The binder covered a patch formed by two helices and the neighboring loops of the target, an OmpR-family copper resistance phosphate regulon response regulator (possibly a single domain of it). Hydrophobic side chains lay at the center of the patch, with charged ones around the rim. All structures and effects on binding described here were predicted by a model, and none was measured at the bench.

Target sequence: MKILIVEDQQRLGHFLERGLKEQAYTVTWLRSCAEARDALAESPYDVILLDLTLPDGDGIDLLHQWRKNGFNEPVLILSARNAVEDRIKGLDVGADDYLPKPFSFEELLARIRSLVRRHSAVKQAVLEHRGVRIDLMGHTVQVDGKGLDLTSREYALLEYFMQNPGRILTRTLISEKIWSSNYEIDTNLLDVYMSRLRAKLEGASGKQLFKTVRGVGYQLL

Starting minibinder, 92 residues: MSREELLRRILERQQRFFEEMLELAKEGAPPEEIERRFREFERWLLRYTSDEVIEYVFFVMLQRRPESEEERRAYDRVMDIAERLFERRRRR

Modelled complex:
């Protein structure tokens, strides 16, 4: 589980980073809008903790830009703004939950677990998109109701795309997710696996399901 | 009294105490005086609560945002002392 913290206060940010690492989370801590602006394009996160008061801008505007650019990672707002109007505004812009300051560390952990469960539960039962269906418990794949045999690597690729429908996934993002260490892996290996996955799924469905974005990566349509 | 009511009272007392420490720091009080008052507050907490609540009180202080350069300097002076006192209790 990977958490992004966007918080400019050094003492608080350090405490949060240490406390969440002790809970076995992988944590990235950034301190400004400028640092955080492109973070979601560079790496996926399971939960984002966003303080609204930042030295170089309002965290609401940062969240708005993320949602406008199609990033839908769960966001928990941390804020001293306790007015009902401020909470509604944050949720309307696209936050998943709002935690007013002051809060306890136990409250924070409970909200993180709730966000993780909600998003995991949606994806844990079944993923379905344009006739392709994955049963995550059984590790089985169907196309238009008919079972399809995939290798472990092909299944992992499909699951990743199915969790991000319509999103352009860069070669770097896919390679990091599937192979963990890109430095020693042939960059053409991704293209081989994508060709195999495409042949199996589009052959079974009779539809185009994947788009190659030349020079960038791939997209599940 | 309920746990919620106890925590609410502690939070209210913490807020008043912390404001007093920030004012003393702004007035140039020596660190020894601020530390002495923190030890008195800590003793008060321990009469009614546990180490768990002391950690919560410290975490609430961390969430305060200074609104000016003067307040930031006072906050840092107070928090340097608070961190030494409360972090030692958490190290195990």
């Amino acid at each position: 589980m990977k958490i992004l913290i966007v918080e400019d206060q050094q003492r608080l940010g350090h405490f949060l980073e240490r406390g969440l690492k002790e809970q076995a989370y992988t944590v990235t801590w950034l301190r400004s809008c400028a640092e955080a602006r492109d973070a979601l394009a560079e790496s996926p996160y399971d939960v984002i903790l966003l303080d609204l008061t930042l030295p170089d801008g309002d965290g609401i505007d940062l969240l708005h830009q993320w949602r406008k650019n199609g990033f839908n990672e769960p966001v928990l707002i941390l804020s001293a703004r306790n007015a009902v109007e401020d909470r509604i505004k944050g949720l309307d812009v696209g936050a998943d939950d709002y935690l007013p300051k002051p809060f306890s560390f136990e409250e924070l952990l409970a909200r993180i677990r709730s966000l993780v469960r909600r998003h995991s539960a949606v994806k844990q039962a079944v993923l379905e998109h344009r006739g392709v269906r994955i049963d995550l418990m059984g590790h089985t794949v169907q196309v238009d109701g008919k079972g399809l045999d995939l290798t472990s690597r092909e299944y992992a690729l499909l699951e990743y795309f199915m969790q991000n429908p319509g999103r352009i996934l860069t070669r770097t993002l896919i390679s990091e997710k599937i192979w963990s260490s890109n430095y020693e892996i042939d960059t053409n290996l991704l293209d081989v696996y994508m060709s195999r996955l495409r042949a199996k799924l589009e052959g079974a469905s009779g539809k185009q399901l994947f788009k190659t974005v030349r020079g960038v990566g791939y997209q599940l349509l | 009294m309920s746990r919620e009511e106890l925590l609410r009272r502690i939070l209210e007392r913490q807020q008043r105490f912390f404001e007093e420490m920030l004012e003393l720091a702004k007035e140039g009080a020596p660190p020894e005086e601020i530390e002495r008052r923190f030890r008195e507050f800590e003793r008060w907490l321990l009469r009614y609560t546990s180490d768990e609540v002391i950690e919560y009180v410290f975490f609430v202080m961390l969430q305060r945002r200074p609104e000016s350069e003067e307040e930031r300097r006072a906050y840092d002076r107070v928090m340097d002392i608070a961190e030494r006192l409360f972090e030692r209790r958490r190290r195990r």

The binder's third helix lay across target L12, F15 and P102 to F105. The following loop reached an acidic pocket around target D8, and the fourth helix faced target R11 and R18. A script chose the binder mutations, and each candidate was compared with the current lead, initially the starting design.

F58L with R65D gave a predicted loss. Binder F58 had rested against target F15, while R65 had formed salt bridges with target E7, D8 and D51. The candidate could not be placed reliably. An aspartate would be expected to repel that acidic pocket, although the smaller side chain at 58 may also have contributed.

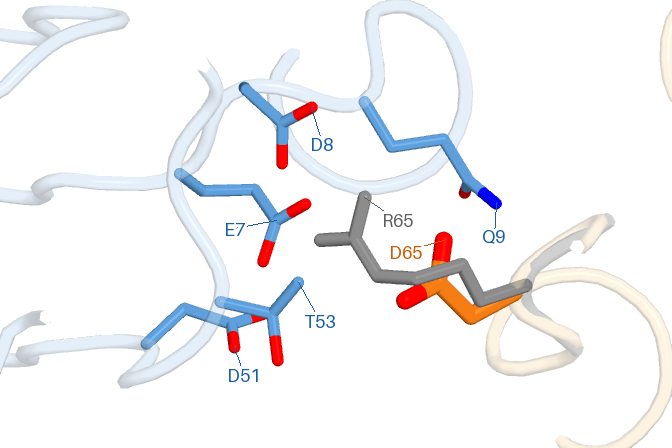
R65D near target E7, D8, Q9, D51 and T53, with the old side chain in gray, the new one in orange and target residues in blue. Only one of the repeated predictions is pictured each time, with dashes for its possible hydrogen bonds; the text follows the consensus of the predictions, so the two can differ.

Y75E left computed binding about level, and the lead was kept. The tyrosine had only grazed target R11, and the glutamate made no lasting contact. An acid near an arginine might seem attractive, but no salt bridge appeared.

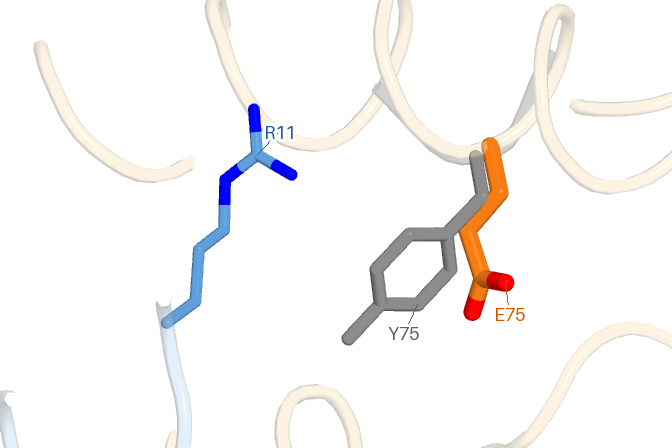
Y75E beside target R11.

E87Y was roughly tied with the lead by the score and was not adopted. A salt bridge to target R18 gave way to faint tyrosine contacts with target F15 and R18, suggesting that this ion pair at the rim was dispensable.

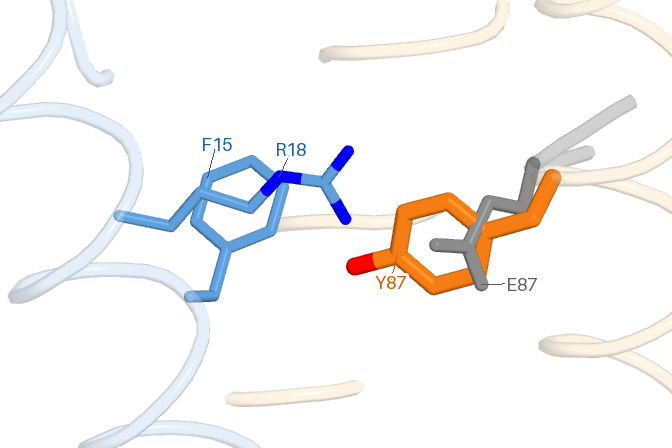
E87Y with target F15 and R18.

Y56L, Q63R, E83R and E87P together were strongly disfavored by the calculation, which found no dependable binding mode. Binder Y56 had touched target S104, and Q63 had hydrogen-bonded to the backbone of target F103 while lying against L12 and P102. Binder E83 and E87 had paired with target R11 and R18. Charge repulsion at 83, a lost hydrogen bond at 63 and a proline within the helix were all plausible causes.

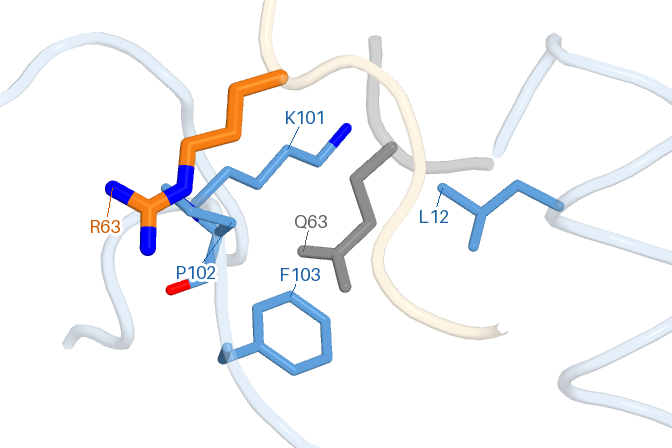
Q63R laid onto the earlier design's pose, with target L12, K101, P102 and F103.

With L62I, computed binding went up, and the candidate became the current lead. The isoleucine kept the leucine's contacts with target R11 and F15 and also reached L12. Elsewhere, binder Y75 settled against target R11, while F58 lost touch with target F15. Branching closer to the backbone may have suited this hydrophobic surface.

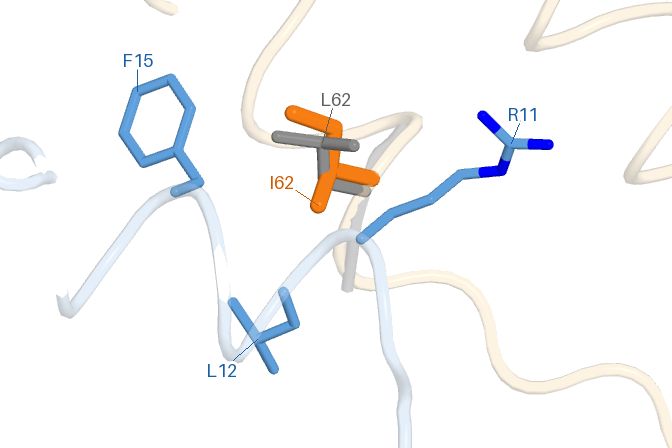
L62I against target R11, L12 and F15.

The combination of F59H, V60I, I62P and R90P produced a large predicted loss, with no trustworthy pose. Binder F59 had filled the hydrophobic center, among target L12, F15, L16 and F103 to F105, where the more polar histidine would probably fit poorly. Binder V60 had touched target P102, I62 had lain on R11, L12 and F15, and R90 had paired with E22. Prolines could also have distorted both contact helices, so no single mutation could be blamed.

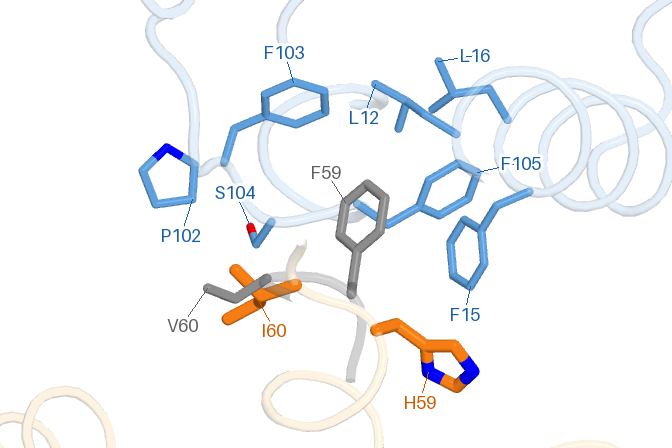
F59H and V60I laid onto the earlier design's pose, with target L12, F15, L16 and P102 to F105.

A candidate carrying Y48N, E52R, F59M and I62L was superior by the score and took over as lead. Position 48 stayed clear of the target, while the new R52 reached target E106, an opposite charge. M59 touched only F15 and F103 of the target, and the restored L62 gave up target L12. Binder Y56 gained target F103, F58 regained F15, and Y75 left R11. Flexible methionine may have let its neighbors settle better, but the gain belonged to the set and did not show that leucine beat isoleucine at 62.

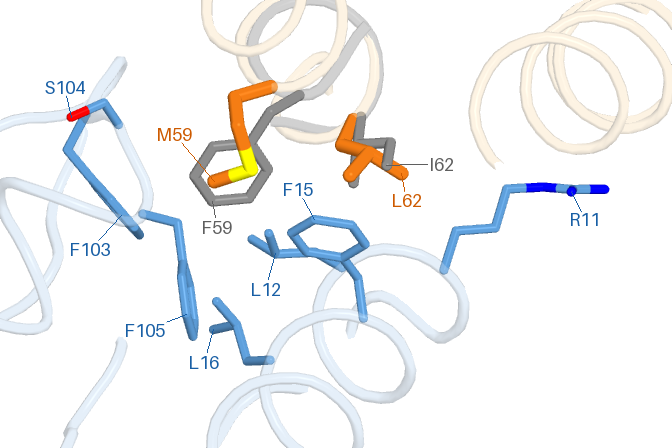
F59M and I62L with target R11, L12, F15, L16 and F103 to F105.

Computed binding fell sharply with Y56I, L62F, Q63V and E87I, and the placement became uncertain. In the lead, binder Y56 and Q63 had hydrogen-bonded to the target backbone at P102 and F103 respectively, which aliphatic side chains cannot do. Phenylalanine at 62 may have crowded target R11 and F15. The loss of binder E87's bridge to target R18 seemed a less likely cause, given E87Y.

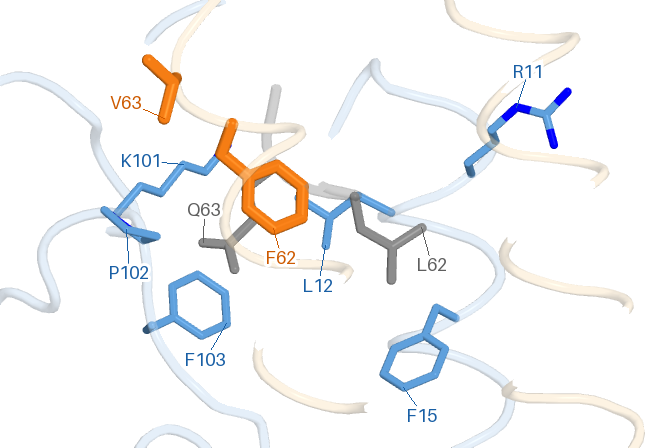
L62F and Q63V laid onto the earlier design's pose, with target R11, L12, F15 and K101 to F103.

F58I with E83N was far inferior by the score. The pair removed the aromatic ring that had met target F15 and the carboxylate that had bridged to target R11, and no convincing complex emerged. Asparagine is shorter and uncharged, so it was probably a poor partner for the arginine, though the two effects were not separated.

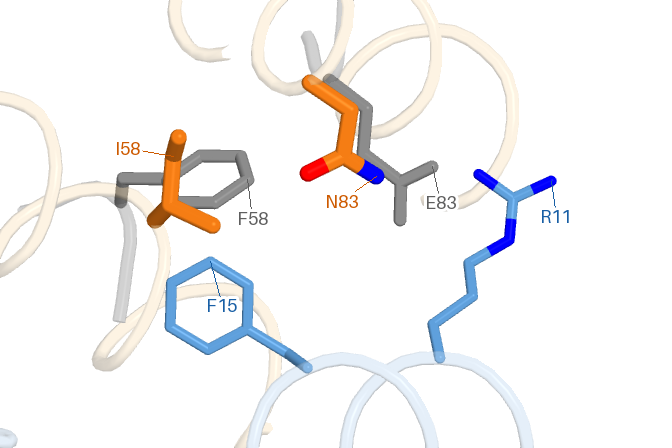
E83N and F58I with target R11 and F15.

V60I and R89W brought a predicted gain, and both were carried forward into a new lead. Isoleucine lay against target P102 as valine had, perhaps covering the ring more fully with its extra carbon. Position 89 had no stable target contact before or after, and binder R52 lost its contact with target E106. These contacts did not clearly explain the improvement.

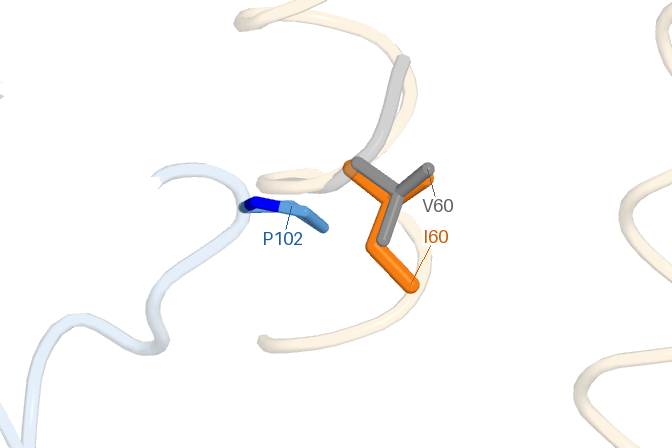
V60I against target P102.

The calculation heavily disfavored M59A with F86Y. Where methionine had nestled against target F15 and F103, alanine merely brushed F103 and S104. The tyrosine at binder position 86 still met target F15, as the phenylalanine had. An underfilled hydrophobic center was the likelier explanation, although the added hydroxyl could have mattered.

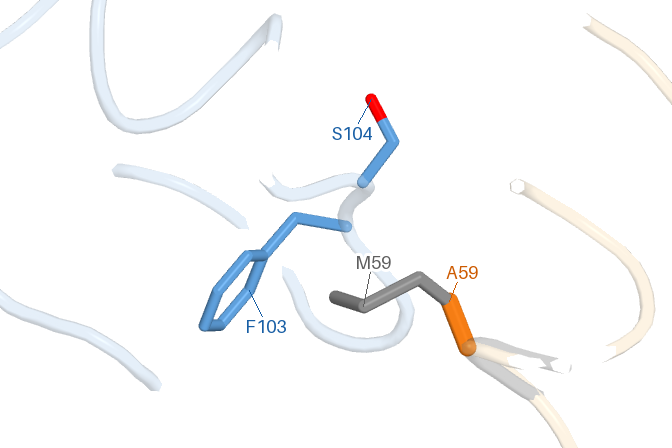
M59A with target F103 and S104, the old binder laid onto the new pose.

For R65N with D80E, computed binding went down. The arginine had bridged to target D8 and lain along Q9 and T53, whereas asparagine only skimmed Q9. Glutamate at 80 kept the aspartate's charge but lost its salt bridge to target R11, suggesting that side-chain length mattered too. Binder R52 regained target E106, which evidently did not compensate.

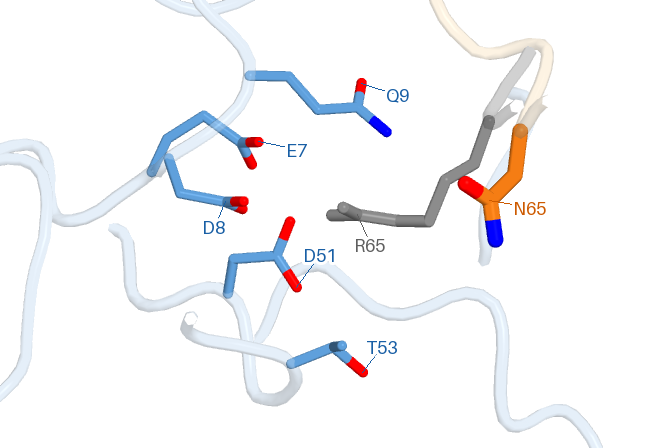
R65N with target E7, D8, Q9, D51 and T53.

R65E, D80E, E83R and R90P added up to a large predicted loss. No pose was reliable, but the lead's geometry suggested that the charge reversals would set binder E65 against target D8 and binder R83 against target R11. The salt bridges from binder D80 to target R11 and from binder R90 to target E22 were also at stake.

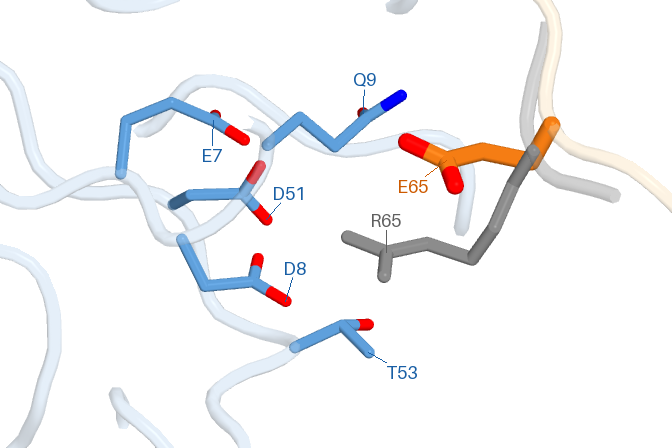
R65E laid onto the earlier design's pose, with target E7, D8, Q9, D51 and T53.

M59R paired with F86V proved much inferior by the score, and its position on the target was unresolved. Both original binder residues had contacted target F15, and M59 had also met F103. Arginine would bring a charge into this hydrophobic center, and valine might be too short to reach F15.

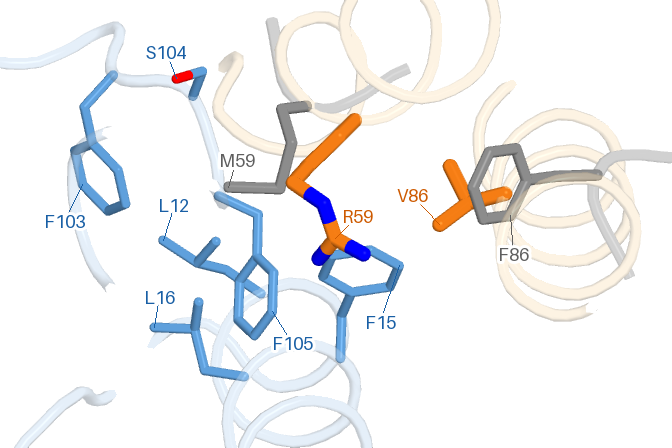
M59R and F86V laid onto the earlier design's pose, with target L12, F15, L16 and F103 to F105.

M59L with R90K made little difference to computed binding, so the lead stood. Leucine retained target F15 and F103 and added S104 and F105. Lysine preserved the salt bridge to target E22 without the arginine's close approach to the like-charged target R18. Both looked like tolerated substitutions, and the extra contacts brought no predicted advantage.

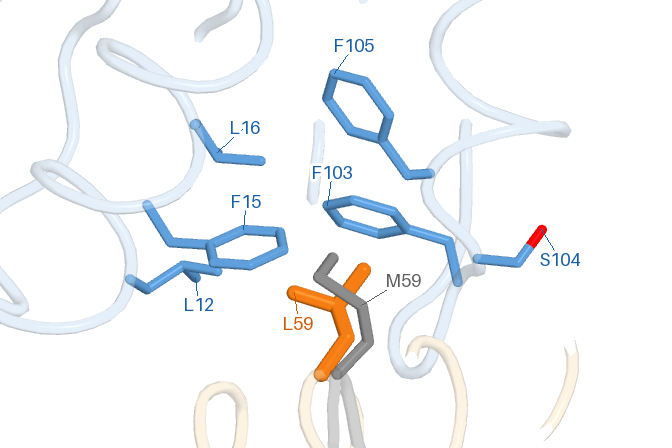
M59L with target L12, F15, L16 and F103 to F105.

The best design overall was the lead established by V60I and R89W. It differed from the start by Y48N, E52R, F59M, V60I and R89W, with position 62 back at leucine. It was far superior to the start by the score, and its interface was predicted with confidence.

Final sequence: MSREELLRRILERQQRFFEEMLELAKEGAPPEEIERRFREFERWLLRNTSDRVIEYVFMIMLQRRPESEEERRAYDRVMDIAERLFERWRRR

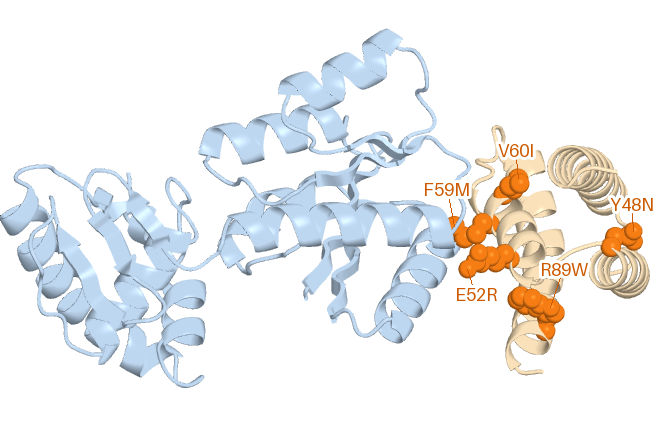
The whole final complex, with the target in pale blue, the binder in pale orange and side chains that differ from the start as orange spheres.

The predictions favored a hydrophobic center on the binder: methionine or leucine at 59 against target F15 and F103, leucine or isoleucine at 62, and isoleucine at 60 over target P102. The best design also kept phenylalanines at 58 and 86 beside target F15, and Y56 and Q63 along the target's P102 to S104 loop, with Q63 hydrogen-bonded to its backbone. Around this center, the predictions favored complementary charges, with binder R65 toward target D8 and binder D76, D80 and E83 around target R11. Binder positions 75 and 87 tolerated change, and 90 accepted either arginine or lysine opposite target E22.

The disfavored candidates pointed to avoiding tiny, polar or charged side chains at 59, loss of the arginine at 65 or the acid at 83, and prolines in the contact helices. Most of these preferences came from mutations made together, so they remained inferences about the individual positions.